User: The target is an RNA polymerase sigma factor from Bacillota: MDEEQQWIKLFLQGDDAGFEHLVLKYRQSAISFGQQFVKDYYIAEDIAQESFAEIYVHRARFNPAYKFKPYLYTVIRNKCVDYARKHARFKHVELESEIVATRSAEEAVLQQEKRTFLQDKLLMLKEDYRTAIHLIDLEQFSYKEAADVMGKNVMQMKILIYRARQKMKRYLEQEG
The starting minibinder is: MSESRREAKEALEQFADALLEEADEEEADGDLDEEEEEELRNMRENAPHVKKVVANGELPPEAVELMPMYLEIVGADDRQ

In silico complex, binder last:
Amino acid sequence: MDEEQQWIKLFLQGDDAGFEHLVLKYRQSAISFGQQFVKDYYIAEDIAQESFAEIYVHRARFNPAYKFKPYLYTVIRNKCVDYARKHARFKHVELESEIVATRSAEEAVLQQEKRTFLQDKLLMLKEDYRTAIHLIDLEQFSYKEAADVMGKNVMQMKILIYRARQKMKRYLEQEG
Amino acid sequence: MSESRREAKEALEQFADALLEEADEEEADGDLDEEEEEELRNMRENAPHVKKVVANGELPPEAVELMPMYLEIVGADDRQ
Repeated sequence: MDEEQQWIKLFLQGDDAGFEHLVLKYRQSAISFGQQFVKDYYIAEDIAQESFAEIYVHRARFNPAYKFKPYLYTVIRNKCVDYARKHARFKHVELESEIVATRSAEEAVLQQEKRTFLQDKLLMLKEDYRTAIHLIDLEQFSYKEAADVMGKNVMQMKILIYRARQKMKRYLEQEG
Repeated sequence: MSESRREAKEALEQFADALLEEADEEEADGDLDEEEEEELRNMRENAPHVKKVVANGELPPEAVELMPMYLEIVGADDRQ
């Protein structure tokens, strides 16, 4: 049994140390994945924290036959989609009312690591295309795991990743 | 019908259904550029012709445009 499987076993038995190891292992990737949806680092950090808390409170929902990381990413994506939907509505309202303190542009730049050429091209893709490439090509999830994260069936996922890669290829060819 | 042909027929039907499902979802998400709008329109127009291939055994011109995507998807399954 590998080390992560042992942490999951301990977590499901109610041992907080097992869960603490899972958080330590996956915290940074959780924030990075959240930033595919919400560009503000602190908002992505809050969503990652809420996602770990939800998994902790509802540990019985976790199926130990599946990997922890795809399950975590499913929870993160769902919260990010909900956040984006709510804040599209608040954006319109905030034009007419006092703005709650938000992350400044300087804070976003300070939290941003240097981008690569490839990362810049990924940001040109629309969200579903970027997410598909992230899950399949960068995280090396199976098609089934990525489909579950994105709420699609496996054949839809294969079509989506094909389309995402074709779009990315066209962007790369435009730059020569 | 042989087992291999029946499996291929089922895979093409699943592909055609998924083309329509994905096209609907991407259109509902919005923010499509002209290229994407045309591509989704072609998927919707051509997916029923993929089903006709399954029924008739012949490949109409409309279905040919989707075969590169299908063949790549089938090839990826062999590697994963």

Model: All structures and binding outcomes here are computed predictions, not measurements.

User: The first trial is Asp77→Glu, in binder helix 3, where Asp77 has no steady target contact. Should it be avoided?

Model: Not necessarily; it's predicted to be neutral. Glu77 only grazes the target's Tyr143, so the starting sequence remains the working design.

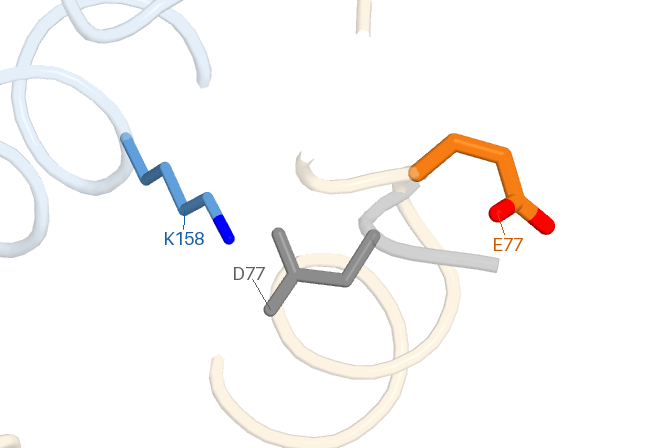
Asp77→Glu near Lys158, with the old side chain gray, the new one orange and the target blue. The close-ups each come from a single predicted structure, whose polar contacts are dashed; the discussion ignores those that don't recur across predictions.

User: Glu22, in helix 1, forms a salt bridge with the target's Lys152 and rests against Ile159. Should Glu22→Ala bind worse than the working design?

Model: Yes, far worse in the prediction. Alanine loses the bridge and hardly reaches Ile159, while binder Glu25 loses its hydrogen bond to target Gln156. The site probably needs a longer side chain.

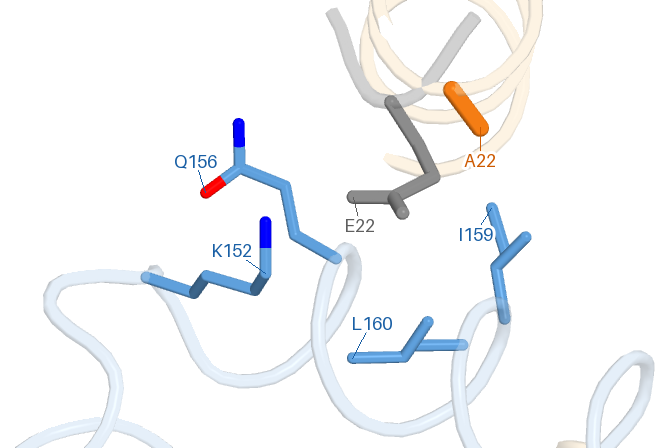
Glu22→Ala with Lys152, Gln156, Ile159 and Leu160.

User: Glu39, in helix 2, bridges the target's Arg163 and Arg170. Is the binder improved by Glu39→Gln?

Model: It appears not; predicted binding worsens. One hydrogen bond to Arg163 replaces both bridges, suggesting that these arginines want a negative charge.

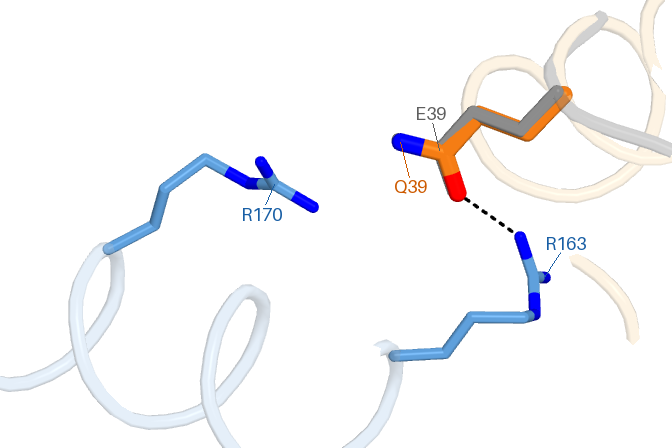
Glu39→Gln with Arg163 and Arg170.

User: Any penalty from Glu22→Gln/Glu39→Gln/Gln80→Asp? Both glutamates form salt bridges, and terminal Gln80 brushes target residues Phe141 to Tyr143.

Model: Yes, a predicted penalty. Gln22 keeps Ile159 but loses Lys152, Gln39 bonds only to Arg163, and Asp80 grazes target Lys67. Glu39→Gln is costly alone, so the others' share is unclear.

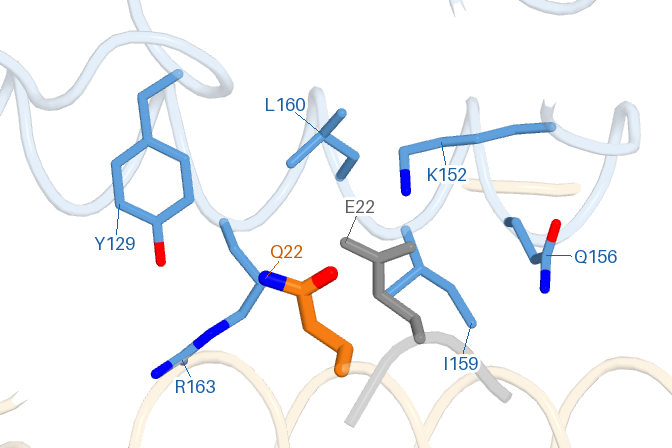
Glu22→Gln with Lys152, Gln156 and Ile159.

User: Should Gln80→Asp alone, changing that lightly touching end, be avoided?

Model: Not necessarily; computed binding is about the same. Asp80 skims the target's Tyr143, Val154 and Lys158, probably too loosely to matter. The working design stands.

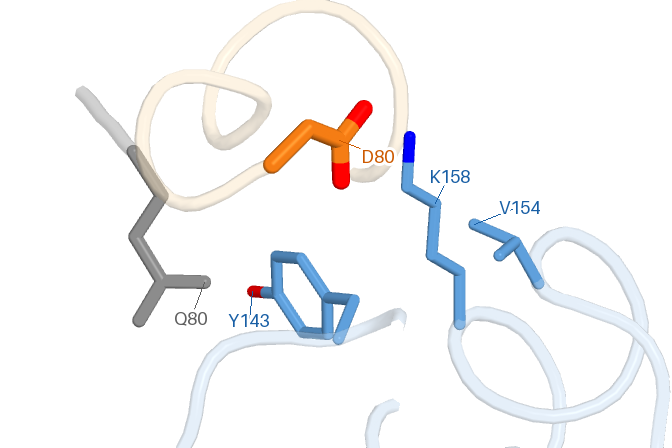
Gln80→Asp with Tyr143, Val154 and Lys158, the old binder laid onto the new pose.

User: Met69, in helix 3, lies against the target's Ile159 and Tyr162. Should Glu22→Gln/Glu39→Met/Met69→Ile, which also replaces both bridging glutamates, bind worse?

Model: Yes, it's predicted to be far worse, with no reliable placement on the target. Losing two charges while branching a packing side chain may be too much, but the effects can't be separated.

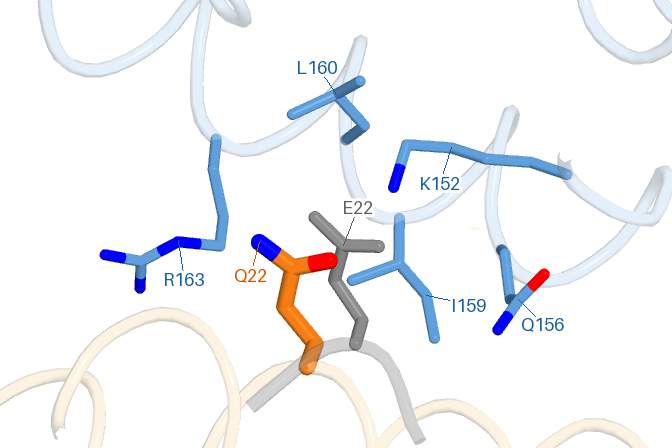
Glu22→Gln with Lys152, Gln156 and Ile159.

User: Gln14, in helix 1, just brushes the target's Met155. Is the binder improved by Gln14→Glu?

Model: It appears not; the prediction hardly changes. Glu14 settles against Met155, but its charge finds no partner, and the edit isn't kept.

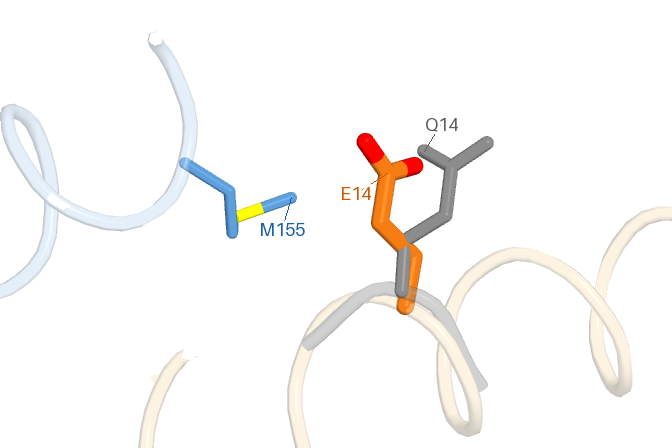
Gln14→Glu with Met155.

User: Glu25, in helix 1, bridges target Lys152 and hydrogen-bonds to Gln156. Any penalty from Glu25→Asp?

Model: None; it's a predicted bonus, and this becomes the working design. Asp25 keeps both interactions, so its contacts don't explain the gain, though a shorter side chain may sacrifice less freedom on binding. Binder Glu22 now also bonds to Gln156 and touches Leu160.

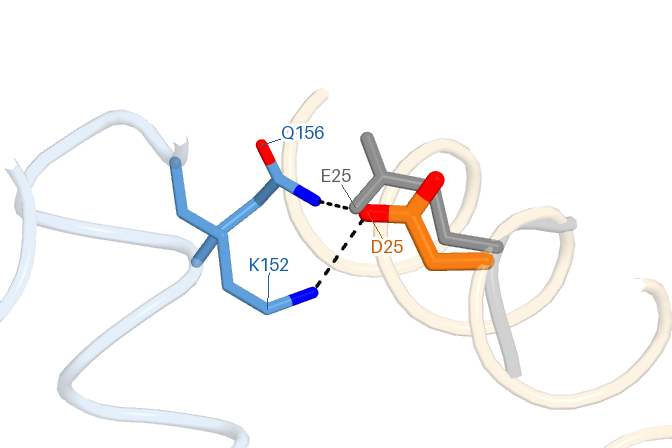
Glu25→Asp with Lys152 and Gln156.

User: Should Met69→Glu be avoided? The methionine covers target Ile159 and Tyr162.

Model: Yes, predicted binding drops. Glu69 keeps Tyr162 but loses Ile159, and new contacts from binder Ile73 and Val74 don't compensate. A charge probably suits this hydrophobic patch poorly.

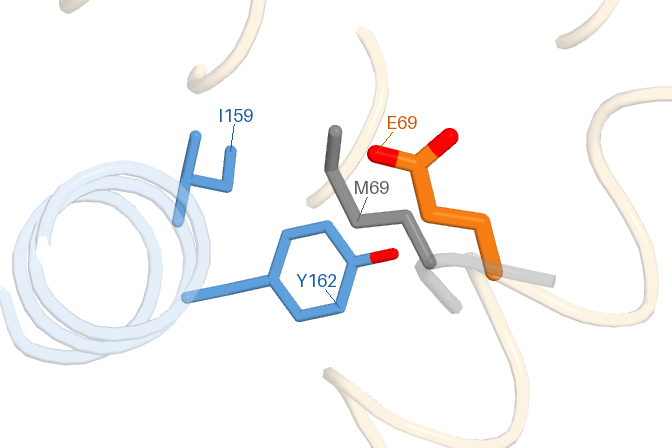
Met69→Glu with Ile159 and Tyr162.

User: Glu22 contacts target Lys152, Gln156, Ile159 and Leu160. Should Glu22→Leu bind worse than the working design?

Model: Yes, worse in the model. Leucine rests against the first three but makes no polar bonds, and binder Asp25 loses its bond to Gln156. Bulk alone seems insufficient.

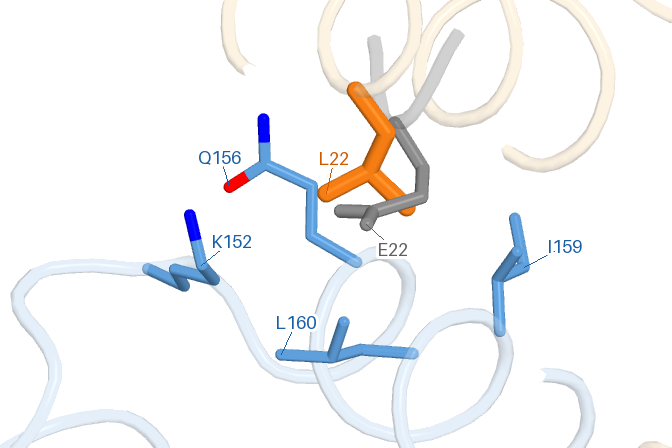
Glu22→Leu with Lys152, Gln156, Ile159 and Leu160.

User: Is the binder improved by Gln14→Trp/Glu22→Gln/Glu72→Ile? Gln14 grazes target Met155, Glu22 bonds to Lys152 and Gln156, and Glu72, in helix 3, leans on Tyr162.

Model: It appears not; predicted binding worsens sharply. Trp14 meets Met155 and Ile72 keeps Tyr162, but Gln22 retains only Ile159, and binder Asp25 lets go of Gln156. The lost polar bonds may matter, though no edit is isolated.

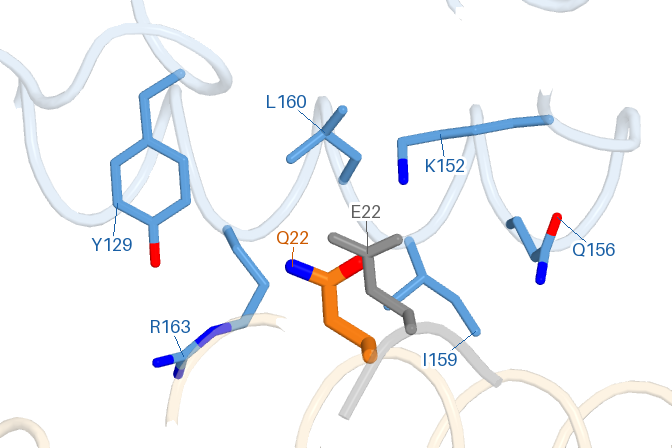
Glu22→Gln with Lys152, Gln156, Ile159 and Leu160.

User: Any penalty from Phe15→Tyr/Glu21→Asp/Glu39→Gln? In helix 1, Phe15 covers target Met155 and Ile159, while Glu21 bonds to Asn153 and touches Gln156. Glu39 bridges the two arginines.

Model: Yes, a computed penalty. Tyr15 loses Met155, Asp21 loses Asn153, and Gln39 keeps only a hydrogen bond to Arg163. Glu39→Gln could account for the drop by itself.

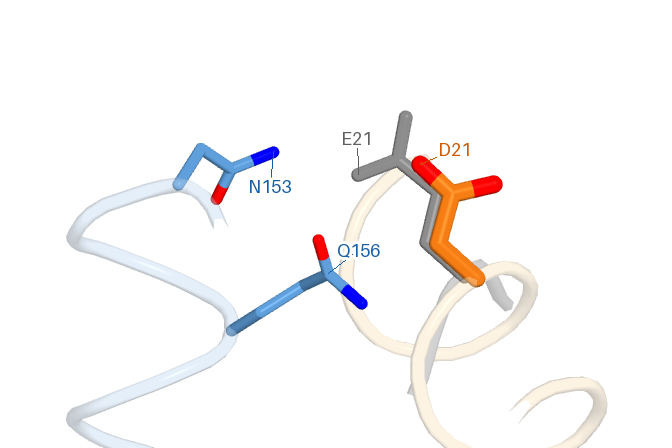
Glu21→Asp with Asn153 and Gln156.

User: Should Glu22→Arg, replacing the partner of target Lys152 and Gln156, be avoided?

Model: Yes, predicted binding drops steeply, and no dependable complex emerges. A bulky positive side chain is probably repelled between the target's Lys152 and Arg163.

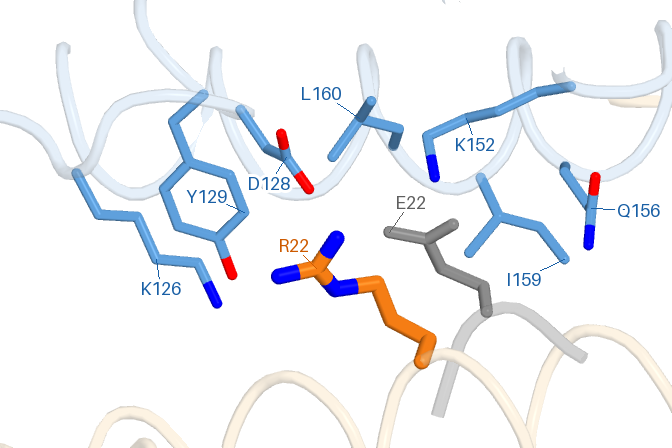
Glu22→Arg with Lys152, Gln156, Ile159 and Leu160.

User: Arg79, ending helix 3, skims target Ile136 and Phe141 to Tyr143. Should Arg79→Glu bind worse?

Model: No, it's expected to bind about the same. Glu79 has no lasting contact, suggesting that those light touches add little. The working design is unchanged.

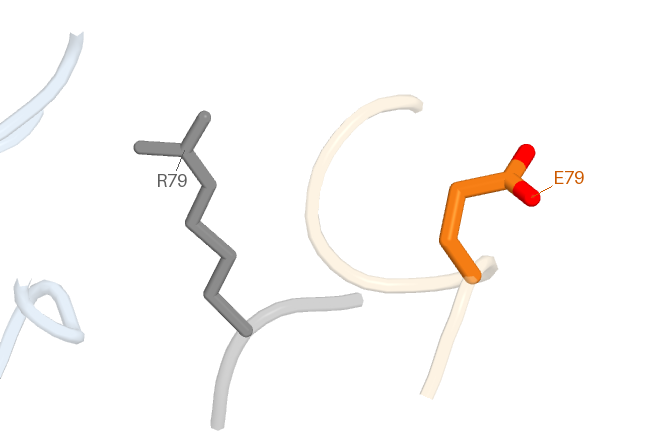
Arg79→Glu, with the old binder laid onto the new pose and no target residue close enough to draw.

User: Is the binder improved by Ala11→Gln/Glu26→Ala/Leu40→Ala? Ala11 grazes target Met155 and Leu40 grazes Arg163. Glu26, in helix 1, bridges Arg163 and hydrogen-bonds to Tyr129.

Model: It appears not; modelled binding worsens. Gln11 and Ala40 remain marginal, Ala26 loses both bonds, and binder Glu36 loses its bridge to target Lys126. Removing Glu26 is the likeliest cause, though it isn't tested alone.

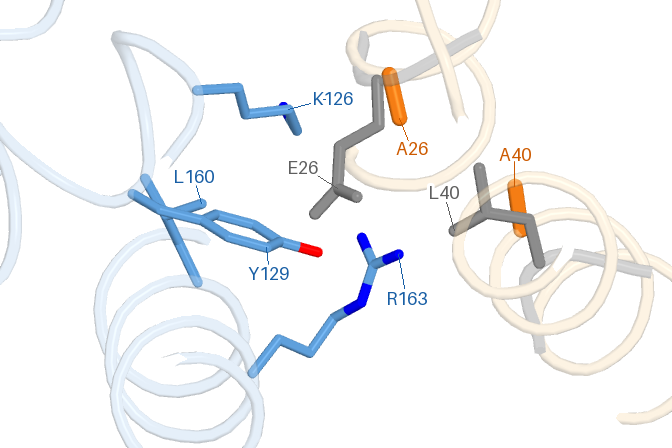
Glu26→Ala/Leu40→Ala with Lys126, Tyr129, Leu160 and Arg163.

User: Any penalty from Glu72→Arg, where the glutamate leans on target Tyr162?

Model: Yes, a predicted penalty. Arg72 still meets Tyr162, so local contacts don't explain it, although binder Glu36 again loses its Lys126 bridge. Added positive charge may be unwelcome facing this basic surface.

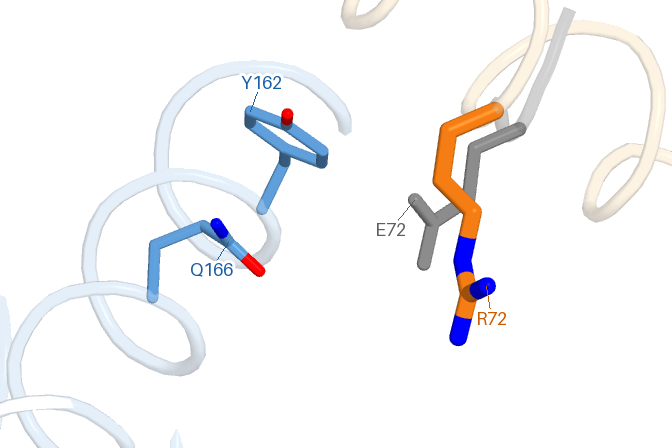
Glu72→Arg with Tyr162 and Gln166.

User: Should Glu21→Leu/Glu22→Gln/Glu37→Ala be avoided? Glu21 bonds to target Asn153, Glu22 bonds to Lys152 and Gln156, and Glu37, in helix 2, has no steady contact.

Model: No, it boosts predicted binding, and all three edits enter the working design. Leu21 only brushes Asn153 and Gln156, and Ala37 stays clear. Gln22 gives up the Lys152 bridge but, unlike in earlier combinations, bonds to Gln156 and nestles against both Ile159 and Leu160. The backbone of binder Gly30 and Asp31 also gains hydrogen bonds to target Lys126. These contacts may explain the gain, but no single edit can be credited.

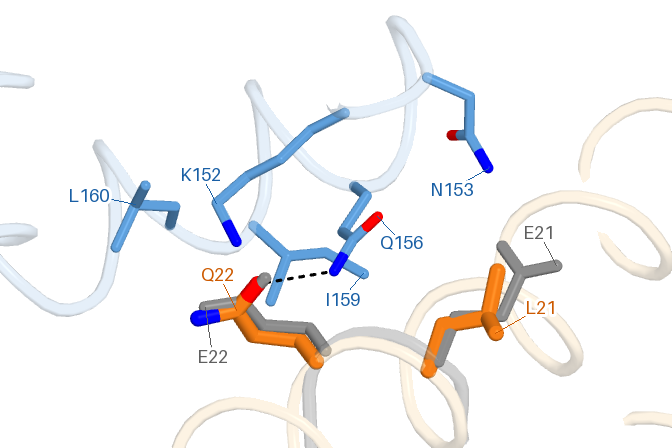
Glu21→Leu/Glu22→Gln with Lys152, Asn153, Gln156, Ile159 and Leu160.

User: Should Asp25→Thr/Leu40→Ser/Asp77→His bind worse than the working design? Asp25 bonds to target Lys152 and Gln156, Leu40 grazes Arg163, and Asp77 grazes Lys158.

Model: Yes, far worse in the prediction. Thr25 keeps Gln156 but loses the last bridge to Lys152, while Ser40 and His77 make only light contact. Binder Glu26 also loses Tyr129, and Gln22 loses Leu160. Leaving Lys152 unpaired is a plausible cause, though the edits aren't separated.

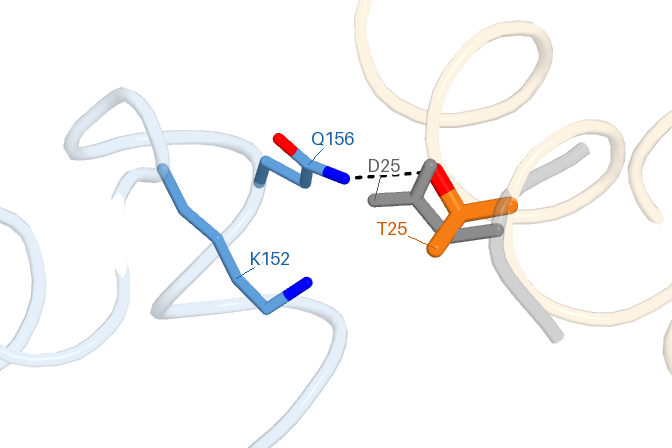
Asp25→Thr with Lys152 and Gln156.

User: Which design is best overall, and what does this target want?

Model: The best predicted design carries Glu21→Leu/Glu22→Gln/Glu25→Asp/Glu37→Ala and has a confidently modelled interface: MSESRREAKEALEQFADALLLQADDEEADGDLDEEEAEELRNMRENAPHVKKVVANGELPPEAVELMPMYLEIVGADDRQ

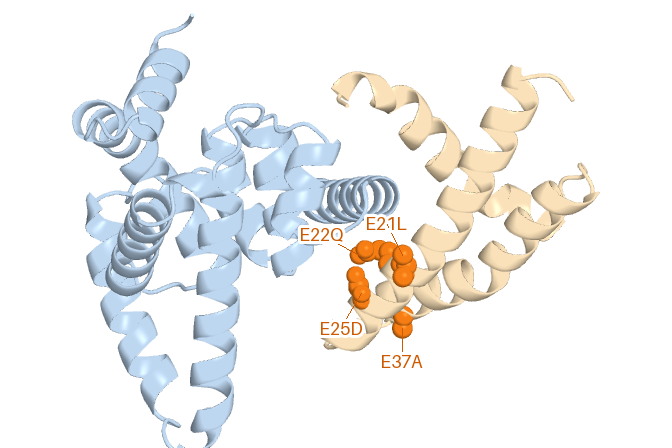
The final complex, with the target pale blue, the binder pale orange and the changed side chains as orange spheres.

The predictions favor acidic side chains around a hydrophobic center. Binder Asp25 pairs with target Lys152, Glu26 with Arg163, and Glu39 with Arg163 and Arg170, while Asp33, Glu35 and Glu36 surround Lys167. In the center, binder Phe15, Ala18, Leu19, Met69 and Ile73 cover the target's Met155, Ile159 and Tyr162.

Binder position 22 favors a long polar side chain that reaches Gln156 and lies against Ile159 and Leu160. Glutamate serves, and glutamine does in one combination that includes Asp25. The tested single edits at peripheral positions 14, 77, 79 and 80 make little difference.

The predictions argue against alanine, leucine or arginine at 22, neutralizing Glu39, and placing glutamate at 69 or arginine at 72. With less certainty, they also discourage removing the acids at 25 and 26.